# Fitting a helical minibinder to a DUF3617 protein

A tryptophan sits among the phenylalanines and methionines of this largely hydrophobic site, on a DUF3617 domain-containing protein from a Betaproteobacteria bacterium. The binder has 64 residues and two helices. All structures and binding effects here are computed, and none is measured.

Target: MRKWMLVATAVWPLLAQAAQIEPGSWEFTVDMKAEGLGAFQPKPGPIVNTRCITPEQASNPAKVMSEAGARGECQFSNERDTGSEFSFDVRCKGRVPMEGSGKMRYSATTMDGDISLDGDAQGMRFTTRSHVSAKRLGPCTS

Starting binder: QNHHSYIIFKLIAMALLQAAFLAQIILDIPKKIKKNGGITKEELKEIYEKREKKFMEDLEKLLQ

The predicted pose of the binder on its target:
Amino acid sequence: MRKWMLVATAVWPLLAQAAQIEPGSWEFTVDMKAEGLGAFQPKPGPIVNTRCITPEQASNPAKVMSEAGARGECQFSNERDTGSEFSFDVRCKGRVPMEGSGKMRYSATTMDGDISLDGDAQGMRFTTRSHVSAKRLGPCTS
Amino acid sequence: QNHHSYIIFKLIAMALLQAAFLAQIILDIPKKIKKNGGITKEELKEIYEKREKKFMEDLEKLLQ
């Protein structure tokens, strides 16, 4: 009984771990632009927040996915993940139906992407384009 | 293991929350105009501030 199978197994796990995010202090940025509103120019402003992500939080993505899906009564589809790029479609049914797509490029310490949504507020159509990013700043400072 | 999903879906949720904030403002303005025959600068500011307050509360909860 020889060890060649163990060598092949070891290569696969190492490649998978290269795509993991690192716990730590992360800065999140979302910058939305709205289109189709004429002279009205709402300014939600860029959202920039820093949060500590613990190993426990980093290992529990199901809660965040559930919260993302439940917010606005949204359903995700066509998720694709290449190991460095994630893309998806989304459709939200609530009082303001919206649909769109997004694409994000990522590494162990950075994420950067764009999300586009088309909405219909009782016949008033609008589009949002959000640039999203996150980067690890270092260890948590508590 | 797919730990990057946590960050990805957090960002998606933030973008969806921002879009919902915009959507509520878009709904409030024409309702006020229909009801009152117009909208003042003060009424527009009140709509924006009310929705912004709710949005910031929801964002804080999401980021916990």

Each step mutates the baseline, meaning the best design so far, and is compared with it. Mutated residues are the binder's, in its first helix unless noted, and the residues they contact are the target's.

## Step 1: Lys10 to Ala, Leu22 to Glu, Ala23 to Val

Predicted affinity falls sharply. In the baseline, Lys10 lies against target Phe28, Ala23 meets Val96, and Leu22 nestles among Met32, Leu37, Pro42 and Phe126. The variant cannot be placed reliably, but a charge in that last, oily pocket is a plausible cause.

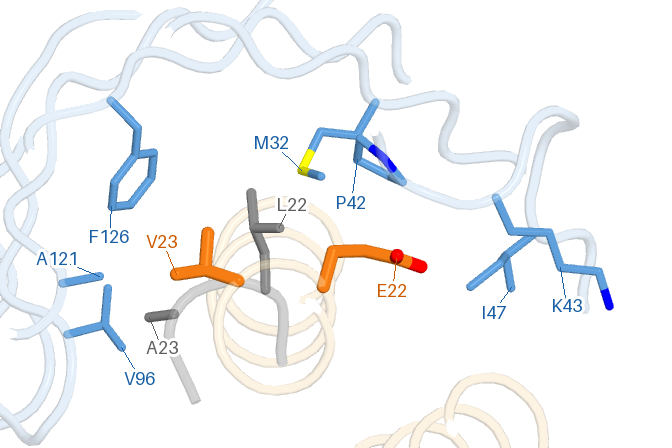
Leu22 to Glu and Ala23 to Val near target Met32, Pro42, Val96 and Phe126, with old side chains gray, new ones orange and target residues blue. In every panel, a dashed line is a polar contact in that particular model; the text goes by what most predictions agree on, which may be fewer bonds.

## Step 2: Ala13 to Val, Leu22 to Met, Pro30 to Leu

The ranking is essentially unchanged, so the baseline stays. Val13 loses alanine's contact with target Ala68, while Leu30 adds Ala121 to Met124. Met22 trades Phe126 for Ala34 and keeps the rest of the pocket, which suggests another long nonpolar side chain is tolerated.

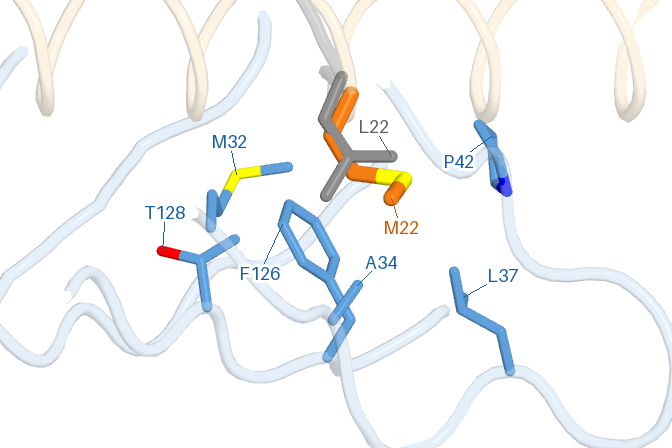
Leu22 to Met beside target Met32, Ala34, Leu37, Pro42 and Phe126.

## Step 3: Tyr6 to Phe, Ile7 to Val, Leu16 to Phe

This trio underperforms in silico. Originally, Tyr6 rests on target Ile53, Gln57, Ala58 and Val64, Ile7 fits among Ile21, Trp26, Phe28, Ile53 and Met111, and Leu16 meets Cys74 and Leu117. With no dependable model of the variant, the lost hydroxyl, shorter side chain and added ring all remain suspects.

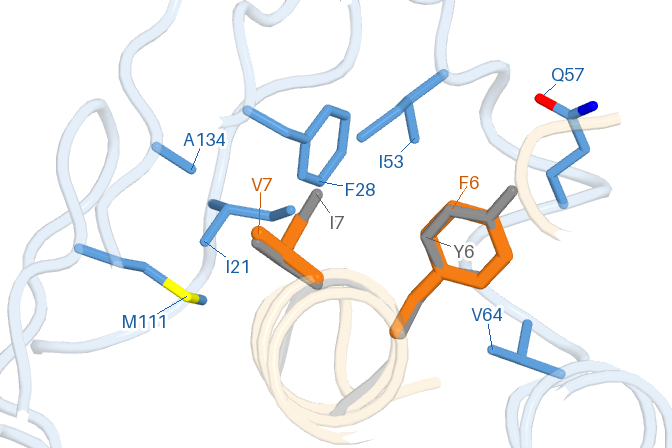
Ile7 to Val and Tyr6 to Phe near target Ile21, Phe28, Ile53 and Gln57.

## Step 4: Ala15 to Arg, Gln18 to Thr, Ile26 to Val

The calculation strongly disfavors these mutations. Ala15 faces target Val30, Ile115, Ser130 and Val132 with little contact, yet that mostly nonpolar space may not accommodate arginine. Shorter side chains could also weaken Gln18's packing on Met32 and Ile47, and Ile26's on Leu37, Ala121, Met124 and Phe126. The variant's placement is too uncertain to tell.

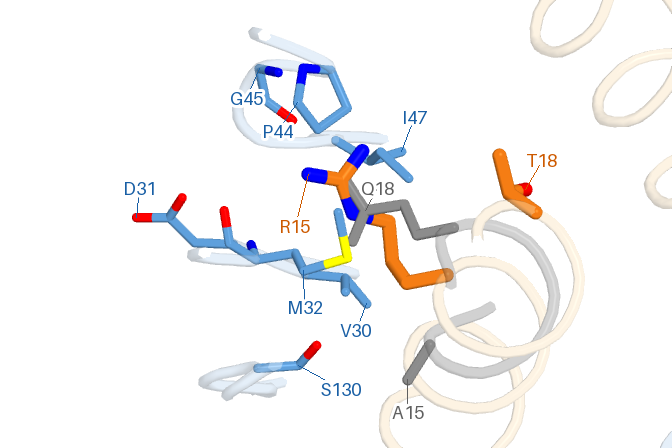
Ala15 to Arg and Gln18 to Thr, laid onto the earlier design's pose, near target Val30, Met32, Ile47 and Ser130.

## Step 5: Ile8 to Val, Leu22 to Gln, Leu59 to Ile

The result is a predicted loss. Val8 keeps target Phe86 and Met111 but no longer reaches Met104 or Tyr106. Gln22 gives up Leu37 and Phe126, and second-helix Ile59 leaves Ile47, only grazing Asn49. Hydrophobic packing thins at each position, which probably adds up.

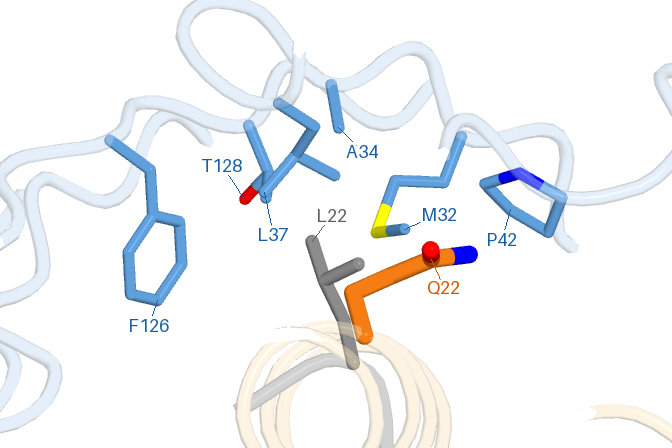
Leu22 to Gln beside target Met32, Leu37, Pro42 and Phe126.

## Step 6: His3 to Asn

Predicted affinity rises, and this becomes the baseline. Asn3 retains histidine's contacts with target Gln20 and Ala58, and now both touches Ile21 and hydrogen-bonds to its backbone. The compact amide seems well sized to fasten the start of the helix to this loop.

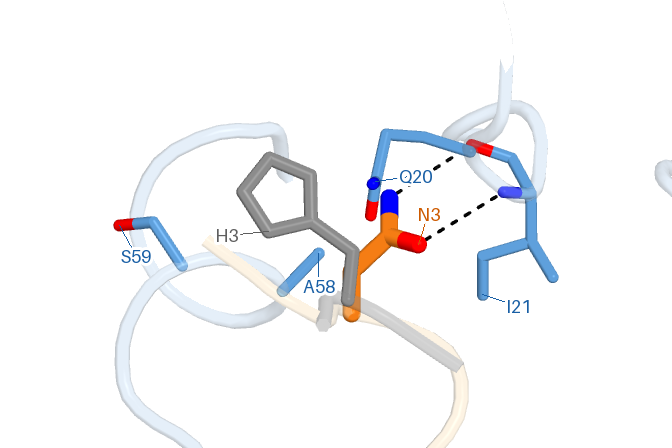
His3 to Asn beside target Gln20, Ile21 and Ala58.

## Step 7: Tyr6 to Glu

This single mutation ranks far lower. The ring's contacts with target Ile53, Gln57, Ala58 and Val64 vanish, leaving glutamate against only Pro61. A smaller, charged side chain is apparently a poor cover for this largely nonpolar patch.

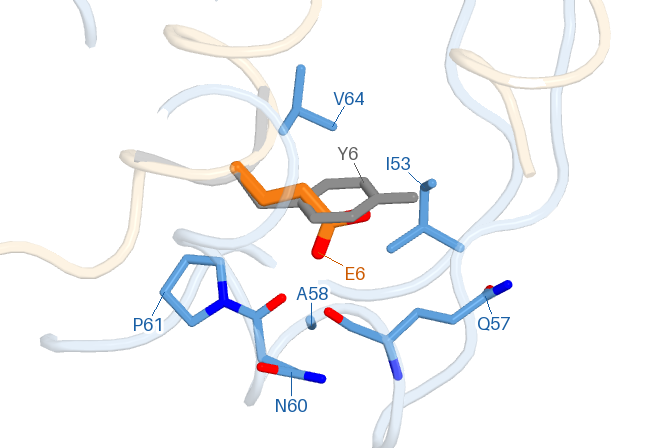
Tyr6 to Glu near target Ile53, Gln57, Pro61 and Val64.

## Step 8: Ala13 to Asn, Lys31 to Gln

The pair outperforms in silico and is carried forward. Asn13 exchanges packing on target Ala68 for a hydrogen bond to the backbone of Val64. Gln31 removes a positive charge near target Arg95, and binder Gln18 gains a bond to the backbone of Gly45. Either added hydrogen bonding or reduced repulsion could be responsible.

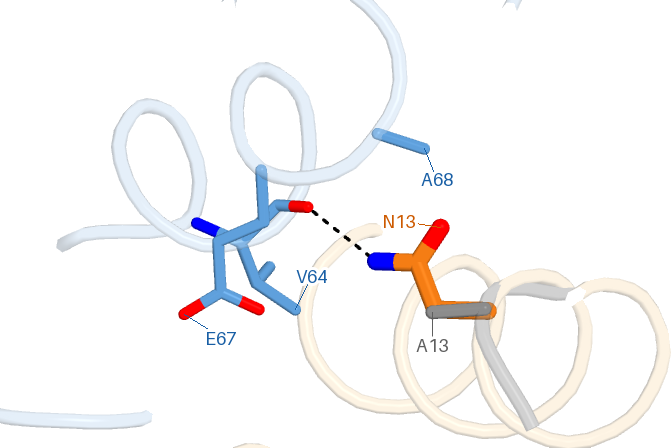
Ala13 to Asn beside target Val64, Glu67 and Ala68.

## Step 9: Ile7 to Ala, Lys10 to Ile, Leu22 to Val

A large predicted loss follows. Ala7 falls short of target Ile21 and Ile53, Ile10 keeps Phe28 but loses Val64, and Val22 retains only Met32. Binder Asn3 also loses its backbone bond. The replacements are all nonpolar, so reach appears to matter as well as hydrophobicity.

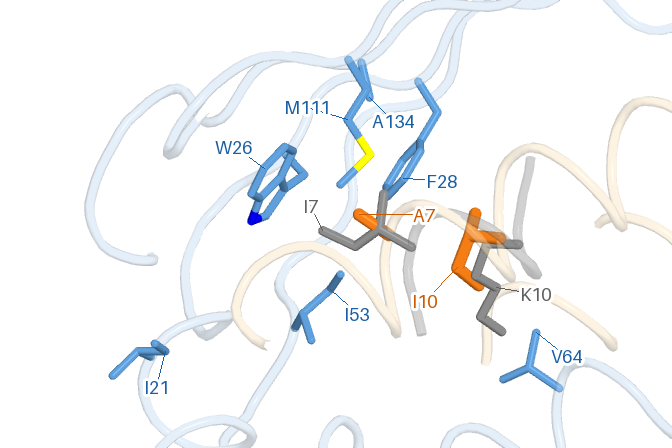
Ile7 to Ala and Lys10 to Ile near target Ile21, Trp26, Phe28, Ile53 and Val64.

## Step 10: Tyr48 to Arg, Phe55 to Leu

These second-helix mutations rank lower. Tyr48 lies against target Pro42, a typical aromatic-proline pairing, whereas Arg48 finds no stable partner. Leu55 still meets Ile47, making position 48 the likelier culprit, although binder Asn13 also loses its backbone bond.

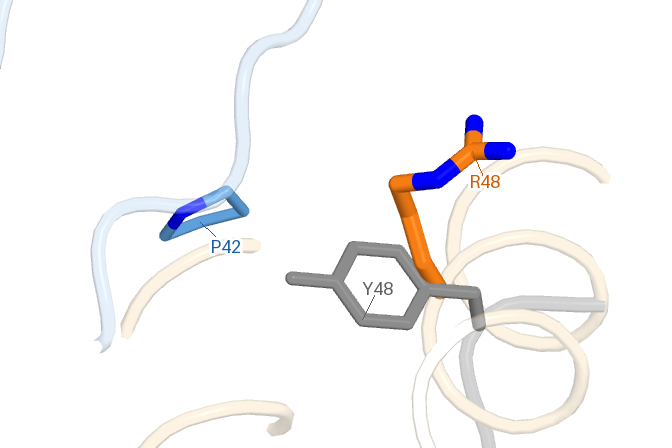
Tyr48 to Arg beside target Pro42.

## Step 11: Met14 to Val, Ala19 to Pro

Predicted affinity falls steeply. Met14 spans target Phe28, Val30 and Ile47, while valine merely brushes the last two. Pro19 adds Met32, Leu117 and Thr128 to alanine's contact with Met98. However, proline cannot donate a backbone hydrogen bond, and a distorted helix may outweigh the extra packing.

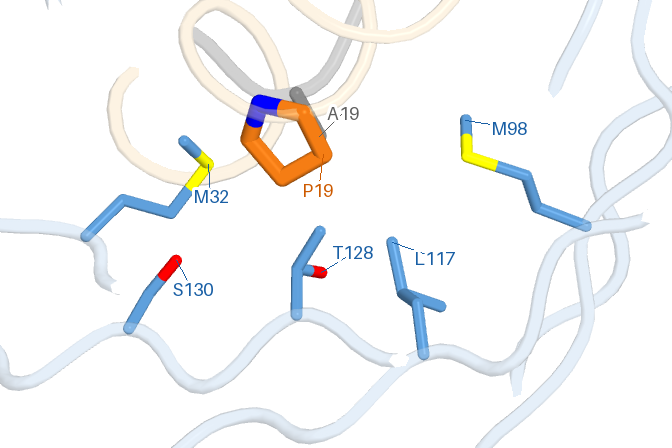
Ala19 to Pro among target Met32, Met98, Leu117 and Thr128.

## Step 12: His4 to Pro, Glu60 to Lys

The calculation disfavors this combination. Pro4 still touches target Tyr106 but cannot make histidine's hydrogen bonds to it or to Asp81. On the second helix, Lys60 forfeits the salt bridge with target Arg51. Binder Asn3's backbone bond goes too, so lost polar anchoring is a reasonable explanation.

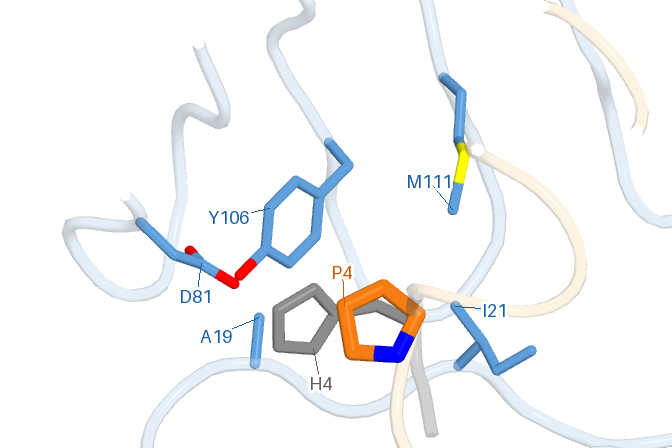
His4 to Pro beside target Asp81 and Tyr106.

## Step 13: Ala20 to Glu, Ile26 to Gly, Phe55 to Ile

This variant underperforms badly in silico. Glu20 forms a salt bridge with target Arg71, where alanine only skimmed Met98. But Gly26 all but empties the pocket of Leu37, Ala121, Met124 and Phe126, and second-helix Ile55 scarcely reaches Ile47. The lost packing, plus glycine's poor fit to helices, probably dominates.

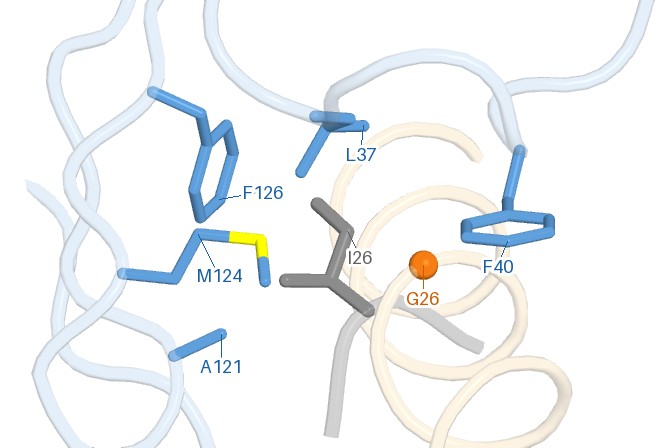
Ile26 to Gly near target Leu37, Ala121, Met124 and Phe126.

## Step 14: Asn3 to His

Restoring histidine ranks lower. It still touches target Ile21 and Ala58, but the hydrogen bonds to Gln20 and the Ile21 backbone disappear. This mirrors step 6 and supports a real preference in the model for asparagine.

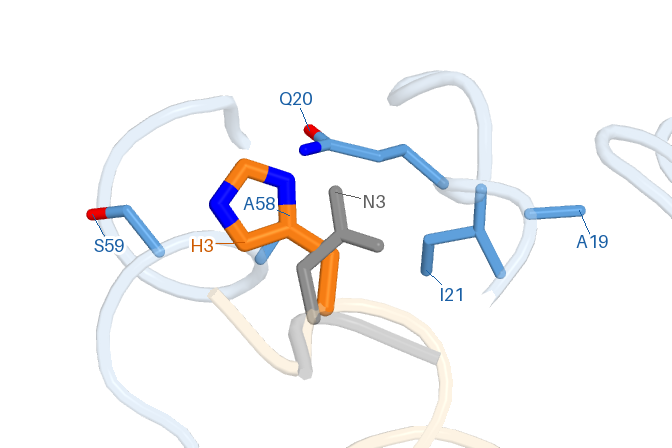
Asn3 to His beside target Gln20, Ile21 and Ala58.

## Step 15: His4 to Pro, Phe9 to Met

Predicted affinity falls. Pro4 loses the hydrogen bonds to target Asp81 and Tyr106, and Met9 keeps Val64, Met65 and Phe76 but misses Phe86. As in step 12, binder Asn3 loses its backbone bond, hinting that proline unsettles its neighbor, though it is never tested alone.

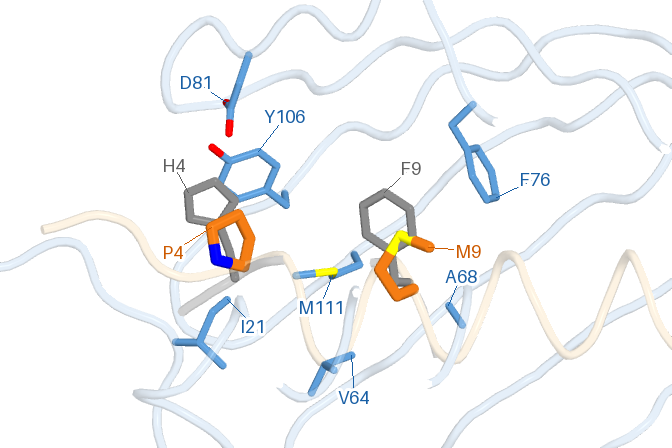
His4 to Pro and Phe9 to Met near target Val64, Phe76, Asp81 and Tyr106.

## Step 16: Ile8 to Met, Ala20 to Ile, Pro30 to Val

This set gives a predicted gain and becomes the baseline. Met8 keeps target Phe86, Met104, Tyr106 and Met111, and Val30 keeps Met124. Ile20 now packs properly against Met98 and Glu73, while binder Asn13 shifts its backbone bonding from Val64 to Gly69 and Ala70. Fuller packing or a more regular helix without proline may help, but the contributions cannot be separated.

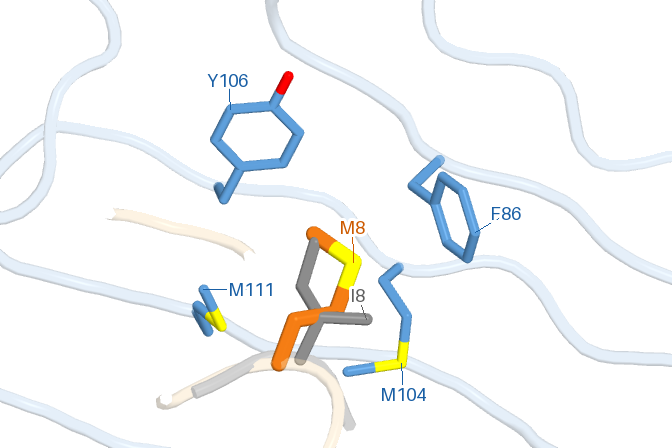
Ile8 to Met among target Phe86, Met104, Tyr106 and Met111.

## The resulting design

The step 16 design is the best overall, ranking far higher than the start with a confidently predicted interface. It carries His3 to Asn, Ile8 to Met, Ala13 to Asn, Ala20 to Ile, Pro30 to Val and Lys31 to Gln.

Final binder: QNNHSYIMFKLINMALLQAIFLAQIILDIVQKIKKNGGITKEELKEIYEKREKKFMEDLEKLLQ

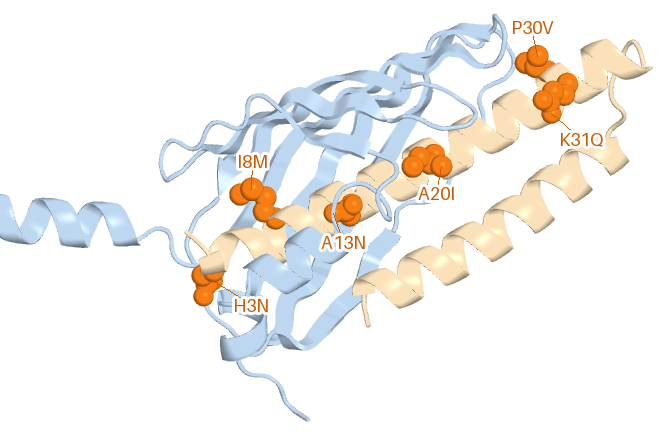
The final complex, with the target pale blue, the binder pale orange and side chains that differ from the start as orange spheres.

## What this target wants from a binder

The predictions favor a long helix with substantial nonpolar side chains. Binder Tyr6, Ile7, Met8, Phe9, Leu11, Ile12 and Met14 cover the region around target Trp26, Phe28, Val64 and Phe86. Farther along, binder Leu16, Ile20, Leu22 and Ile26 continue the packing, with methionine apparently tolerated at 22. The second helix contributes Tyr48 against target Pro42, and Phe55 and Leu59 against target Ile47.

Around that core, the models favor polar groups with specific partners: binder Asn3 and Asn13 for the target backbone, His4 for target Asp81, Glu60 for target Arg51, and neutral Gln31 for target Arg95.

They disfavor designs with glutamate at binder position 6, polar residues at 22, arginine at 15, proline at 4 or 19, or shortened side chains at 7, 8, 14, 22 or 26. Only the preferences for Asn over His at 3 and Tyr over Glu at 6 rest on single mutations; the others are inferred from combinations and modelled contacts.